Reshaping a minibinder against an ISLre2 family transposase

The target is an ISLre2 family transposase from Bacillaceae, or possibly one domain of it. The site runs along a largely hydrophobic helical face bordered by acidic side chains.

Target sequence: MNIQQHLTTNSLTWKEIELDLFRALQNAFTELFTALLEDIDRQLAETRDKRRYHLKDKRRTTIQTLFGEVTFERNYYLDREQNRYTFCLIPFSV

Starting binder, 63 residues: MLTEESFERFFKEMKKAILEYIREFYRENGIEISESIRKKIRKVIRKFEKKMRKIAKEILKLQ

Backbone model:
């Protein structure tokens, strides 16, 4: 290894450390946000107007966040008032 | 320069910000935080803390 390669390797090591820190934060956030969304969806299933919203199945949903893609499962319903399918959990747009 | 002390302060402020964001998210949706989700939040934050401390130790070895 020549001197130039050694110095370049040290520089890349700091950039790699920065990326590792960012990935760790990203993973923690997405894991937390997924858990929060699924917990809220569970609570909405309990409190929904069950005469109006009939449970159909679960759907996998992916949204974009500042920390990356978050994928979660939420309940999918038949809305008998509007005669169409919908979710009760609608994530806020940022 | 990164030190163990400056890293711990940075991480403490990040944890505080994350927890405040979660509280605001539940408040905006008008839903109470359940005990089971509180336990999950604590576990995820603790796992994140352990990872960040390992990375900080590796950084200090290189310095």
């Amino acid at each position: 290894m020549n001197i130039q390669q050694h110095l370049t390797t040290n520089s890349l090591t700091w950039k790699e450390i920065e990326l590792d820190l960012f990935r760790a934060l990203q993973n923690a956030f997405t894991e937390l946000f997924t858990a929060l969304l699924e917990d809220i969806d569970r609570q909405l299933a309990e409190t929904r107007d069950k005469r109006r919203y009939h449970l159909k199945d679960k759907r996998r949903t992916t949204i974009q966040t500042l920390f990356g893609e978050v994928t979660f499962e939420r309940n999918y319903y038949l809305d008998r008032e509007q005669n169409r399918y919908t979710f009760c959990l609608i994530p806020f747009s940022v | 320069m990164l030190t163990e002390e400056s890293f711990e302060r940075f991480f403490k402020e990040m944890k505080k910000a994350i927890l405040e964001y979660i509280r605001e998210f539940y408040r905006e949706n008008g839903i109470e935080i359940s005990e089971s989700i509180r336990k999950k939040i604590r576990k995820v934050i603790r796992k994140f803390e352990k990872k960040m401390r390992k990375i900080a130790k590796e950084i200090l070895k290189l310095q």

All structures and outcomes here are computed, and none has been confirmed by experiment.

The binder's second helix follows the target from Trp14 to Asp39, while its first helix and connecting loop cover target Leu36 through Leu44. Each variant is built on the working design, the best so far, and judged against it.

The first variant puts tyrosine in place of Ile33 and threonine in place of Ile37, and predicted binding is essentially unchanged. Neither residue at loop position 33 holds a steady contact. On the second helix, Thr37 gives up packing against target Ala35 but adds a hydrogen bond to Asp39, and the pose shifts. The trade may simply balance, and the starting design stays.

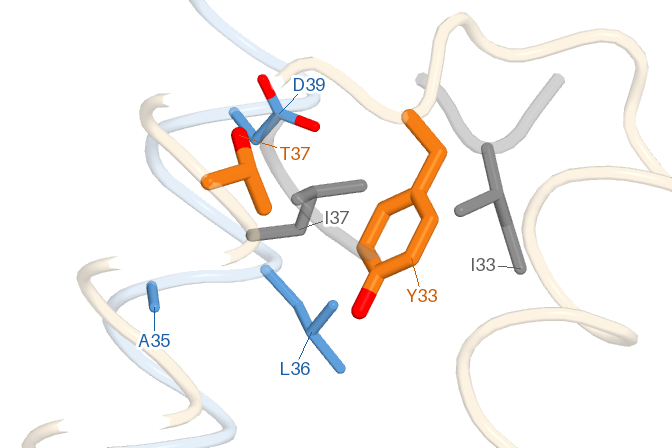
Threonine in place of Ile37 and tyrosine in place of Ile33, with old side chains gray, new ones orange, and target Ala35, Leu36 and Asp39 blue. These views use one predicted model apiece and draw its polar contacts as dashes; some don't hold up in repeat predictions, and the text doesn't count them.

Leucine in place of Ile22 with aspartate in place of Asn29, both on the first helix, gives a predicted loss. Ile22 rests on target Leu36, and Asn29 only grazes target Phe92. The variant cannot be placed reliably on the target, so there are no new contacts to explain the loss.

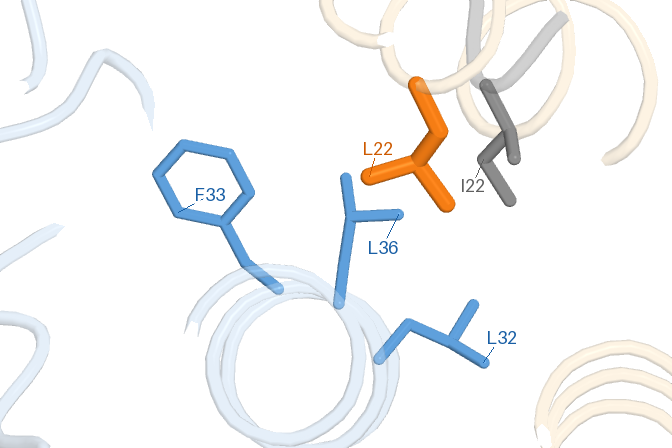
Leucine in place of Ile22, with target Leu32, Phe33 and Leu36.

Phenylalanine in place of Tyr21 with valine in place of Ile22 brings a large predicted gain. Tyr21 has no stable partner, whereas Phe21 lies against target Phe33 and Leu36. Val22 keeps target Leu36 and adds Leu32. Shedding the hydroxyl plausibly lets the ring settle into this nonpolar patch, though the smaller neighbor may matter too. Both swaps enter the working design.

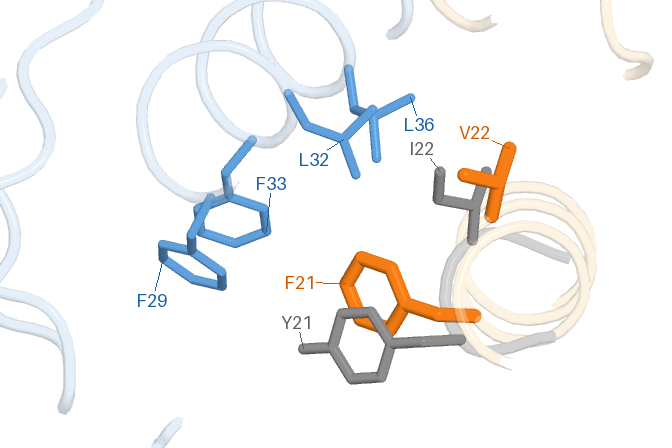
Valine in place of Ile22 and phenylalanine in place of Tyr21, with target Phe29, Leu32, Phe33 and Leu36.

With glutamine in place of Glu58 and aspartate in place of Leu62, the design is far less likely to bind, by the model. At this end of the second helix, Glu58 leans on target Leu12 and Ile17, and Leu62 covers target Trp14 and Ile17. Gln58 holds no contact, Asp62 only skims target Asn10 and Thr13, and binder Ile59 leaves Trp14. Uncovering that hydrophobic patch is the likely cost.

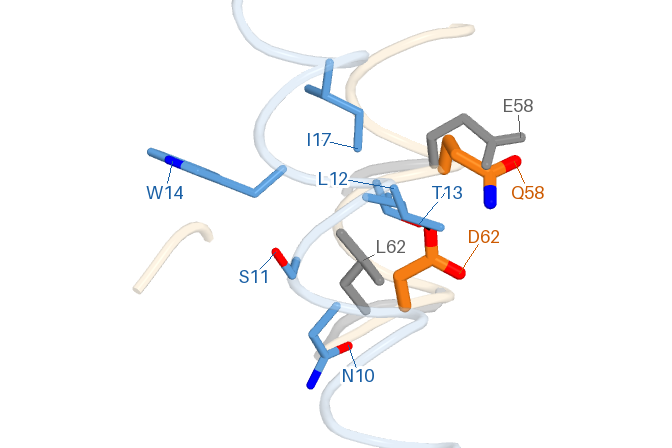
Aspartate in place of Leu62 and glutamine in place of Glu58, with target residues including Leu12, Trp14 and Ile17.

Asparagine in place of Lys47 is a predicted loss. The lysine, midway along the second helix, forms a salt bridge with target Glu31, which the shorter, neutral asparagine cannot replace. Binder Ile41 also slips off target Leu36.

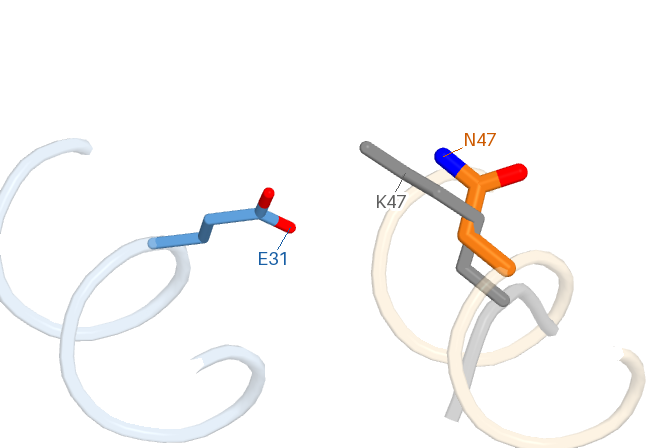
Asparagine in place of Lys47, with target Glu31.

Putting isoleucine in place of Tyr26 and tryptophan in place of Leu62 produces a large predicted loss. Tyr26, on the first helix, sets its ring against target Leu36 and Ile40 and hydrogen bonds to Asp39. Isoleucine lacks that hydroxyl, and tryptophan may be too bulky beside target Trp14, but with no dependable pose these remain guesses.

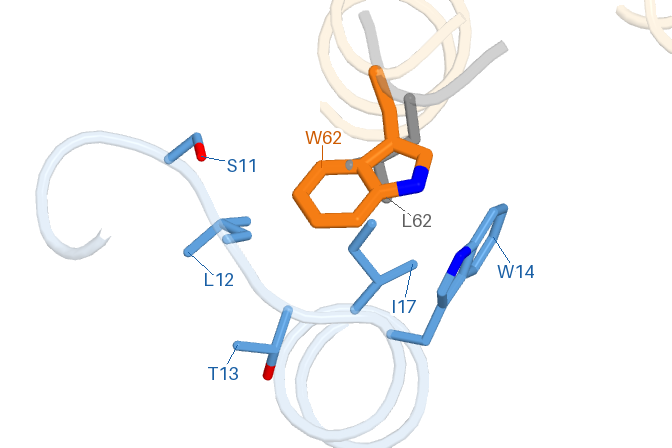
Tryptophan in place of Leu62, with the variant laid onto the earlier design's pose beside target Leu12, Trp14 and Ile17.

Glutamine in place of Tyr26 with asparagine in place of Leu62 makes binding much less likely, by the model. Gln26 keeps none of the tyrosine's contacts, and Asn62 exchanges packing on target Trp14 and Ile17 for a hydrogen bond to Ser11. New polar contacts apparently do not repay the lost nonpolar burial, though the swaps cannot be weighed separately.

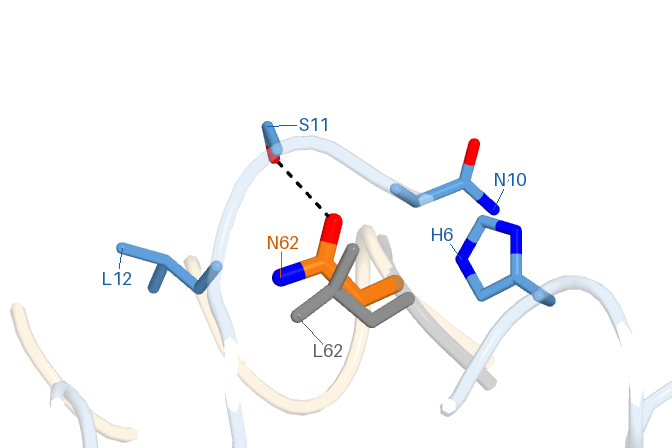
Asparagine in place of Leu62, with the old binder laid onto the new pose beside target His6, Asn10, Ser11 and Leu12.

Leucine in place of Met14 with proline in place of Glu32 yields a predicted gain. Met14, on the first helix, only brushes target Leu25, and Leu14 has no lasting contact. In the loop, Pro32 preserves the backbone hydrogen bond to target Gln43, while binder Ile37 picks up target Leu36. Proline may stiffen the loop in a useful shape, but the contacts explain little. Both swaps are carried forward.

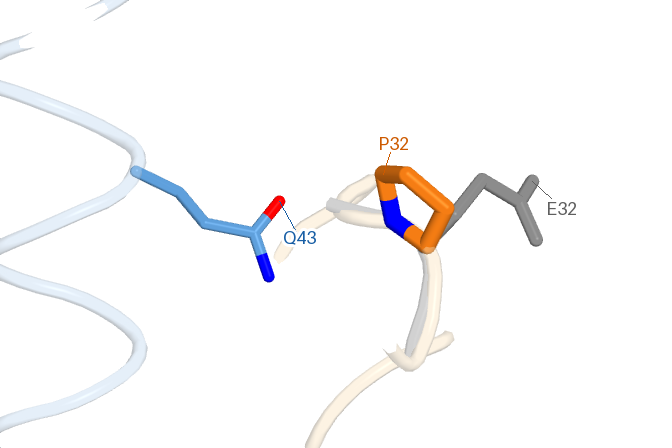
Proline in place of Glu32, with target Gln43.

Leucine in place of Lys40, on the second helix, leads to a large predicted loss. Either side chain sits against target Ala35, and the contacts gained and lost along the first helix do not readily explain the drop. The positive charge may be valuable between target Glu31 and Asp39.

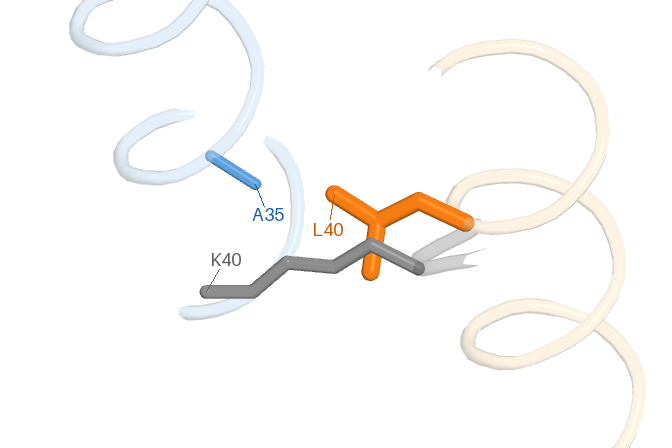
Leucine in place of Lys40, with target Ala35.

Arginine in place of Ser36 leaves the prediction about level. The serine, early in the second helix, scarcely reaches target Asp39 and Arg42. The arginine lies against Arg42, where charge repulsion may cancel the added packing. Serine stays.

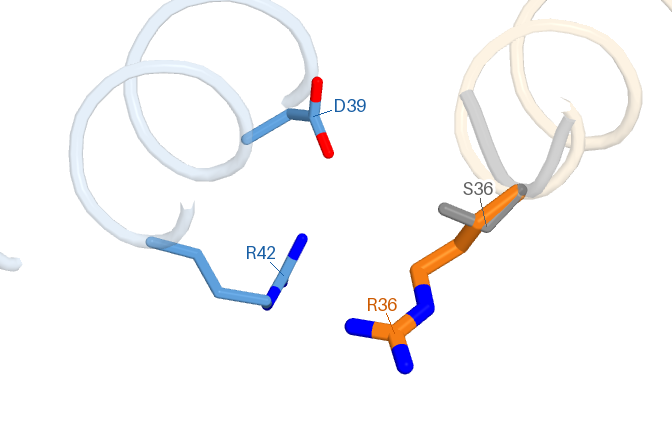
Arginine in place of Ser36, with target Asp39 and Arg42.

Asparagine in place of Ser34 makes no real difference to predicted binding. Both small polar residues sit in the loop at the fringe of target Asp39, Arg42 and Gln43, and the swap is not kept.

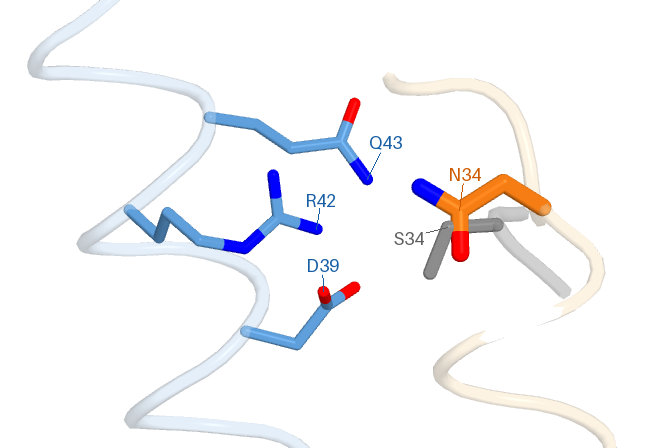
Asparagine in place of Ser34, with target Asp39, Arg42 and Gln43.

With methionine in place of Lys47, the design is less likely to bind, by the model. The salt bridge to target Glu31 disappears, and binder Ile37 loses target Leu36. Methionine has much of lysine's length, so this result and the asparagine one together point to the charge.

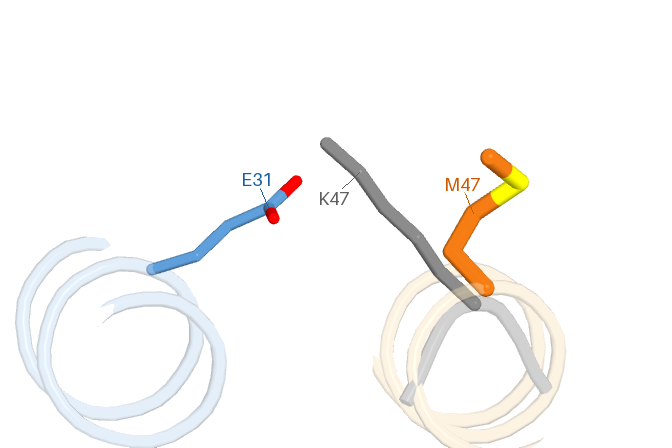
Methionine in place of Lys47, with target Glu31.

Valine in place of Ile31 is a predicted gain and joins the working design. The smaller loop residue still meets target Ile40, Gln43 and Leu44. Elsewhere, binder Phe25 reaches target Leu37 and binder Lys40 forms a salt bridge with target Glu31, although binder Val22 lets go of Leu32. Trimming the side chain may let the helices seat better.

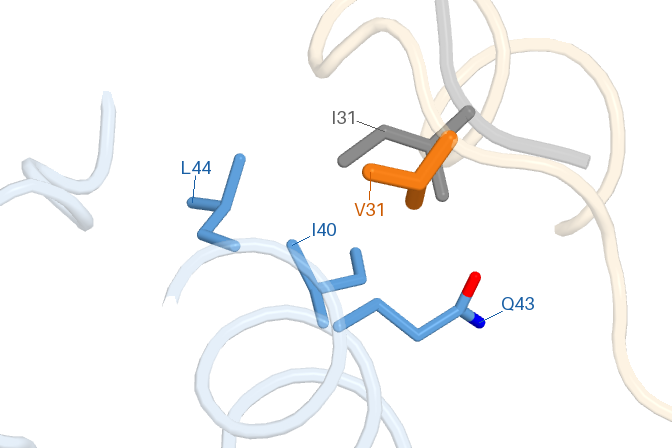
Valine in place of Ile31, with target Ile40, Gln43 and Leu44.

Tyrosine in place of Lys47 with isoleucine in place of Glu58 gives a large predicted loss. Tyr47 finds target Ala24 and Ala28 but forfeits the bridge to Glu31, and Ile58 drops the contacts with target Leu12 and Ile17. The lost charge probably contributes, as with the other swaps at 47, but its share is uncertain.

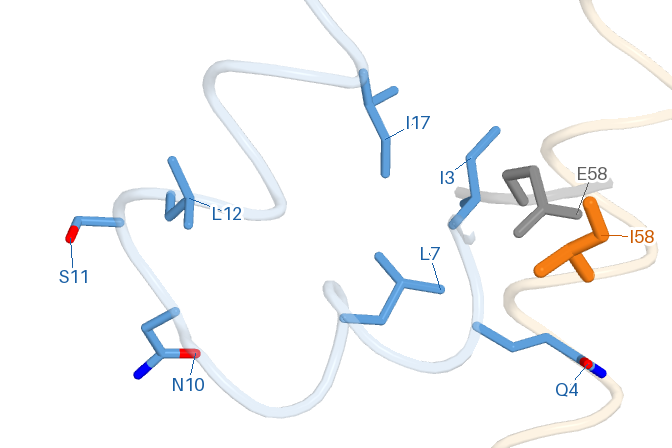
Isoleucine in place of Glu58, with target residues including Leu7, Leu12 and Ile17.

Aspartate in place of Asn29, this time alone, makes the design far less likely to bind, by the model. Asn29 now rests on target Ile40, which the aspartate hardly touches. Binder Val31 also loses target Leu44, and binder Lys40 its salt bridge. Since the two side chains are nearly the same shape, a charge beside a nonpolar surface is the likely problem, and it may have figured in the earlier pairing with Leu22.

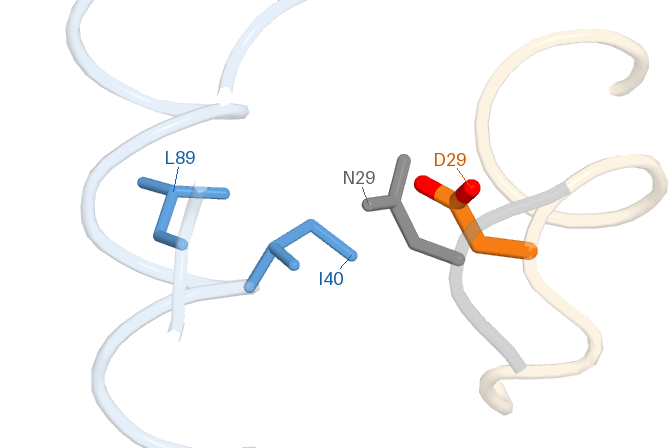
Aspartate in place of Asn29, with target Ile40 and Leu89.

Methionine in place of Tyr26 comes out as a predicted loss. It keeps target Ile40 but loses Leu36 and the hydrogen bond to Asp39, suggesting that a flexible hydrophobic chain does only part of tyrosine's job.

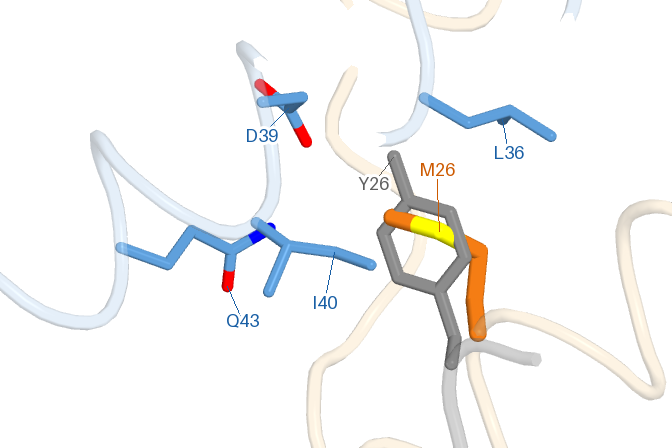
Methionine in place of Tyr26, with target Leu36, Asp39, Ile40 and Gln43.

The best design overall carries Leu14, Phe21, Val22, Val31 and Pro32. It shows a large predicted gain over the start, with a confidently modelled interface.

Final binder: MLTEESFERFFKELKKAILEFVREFYRENGVPISESIRKKIRKVIRKFEKKMRKIAKEILKLQ

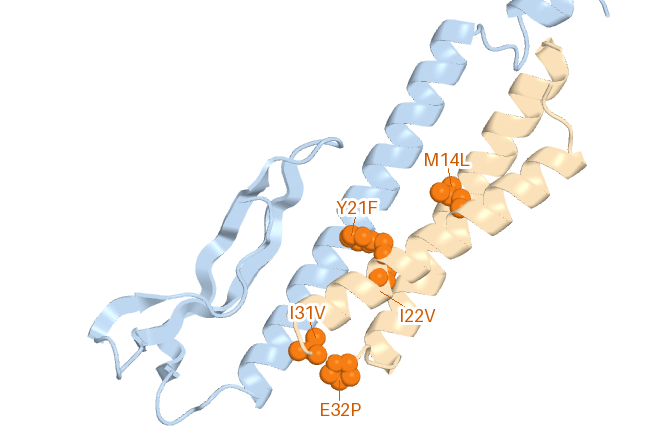
The whole final complex, with the target pale blue, the binder pale orange and the side chains that differ from the start as orange spheres.

The predictions favor a binder that covers the whole hydrophobic face. On the first helix, that means Phe21 and Val22, tested as a pair, alongside Phe25 over target Phe33, Leu36, Leu37 and Ile40, with Tyr26 supplying both a ring and a hydrogen bond to target Asp39. The loop does best with a compact Val31, and Pro32 is favored in company with Leu14. On the second helix, Ile37, Ile41, Val44, Phe48, Met52, Ile55, Ile59 and Leu62 form a nonpolar ridge reaching target Trp14, though none is tested alone. Lys40 and Lys47 provide positive charge facing target Glu31.

The predictions disfavor neutral replacements for either lysine, an acid at binder position 29, and giving up Tyr26. On the weaker evidence of paired swaps, they also favor keeping Glu58 and avoiding polar or very bulky residues at 62. The swaps tried at peripheral positions 33, 34 and 36 offer no predicted advantage.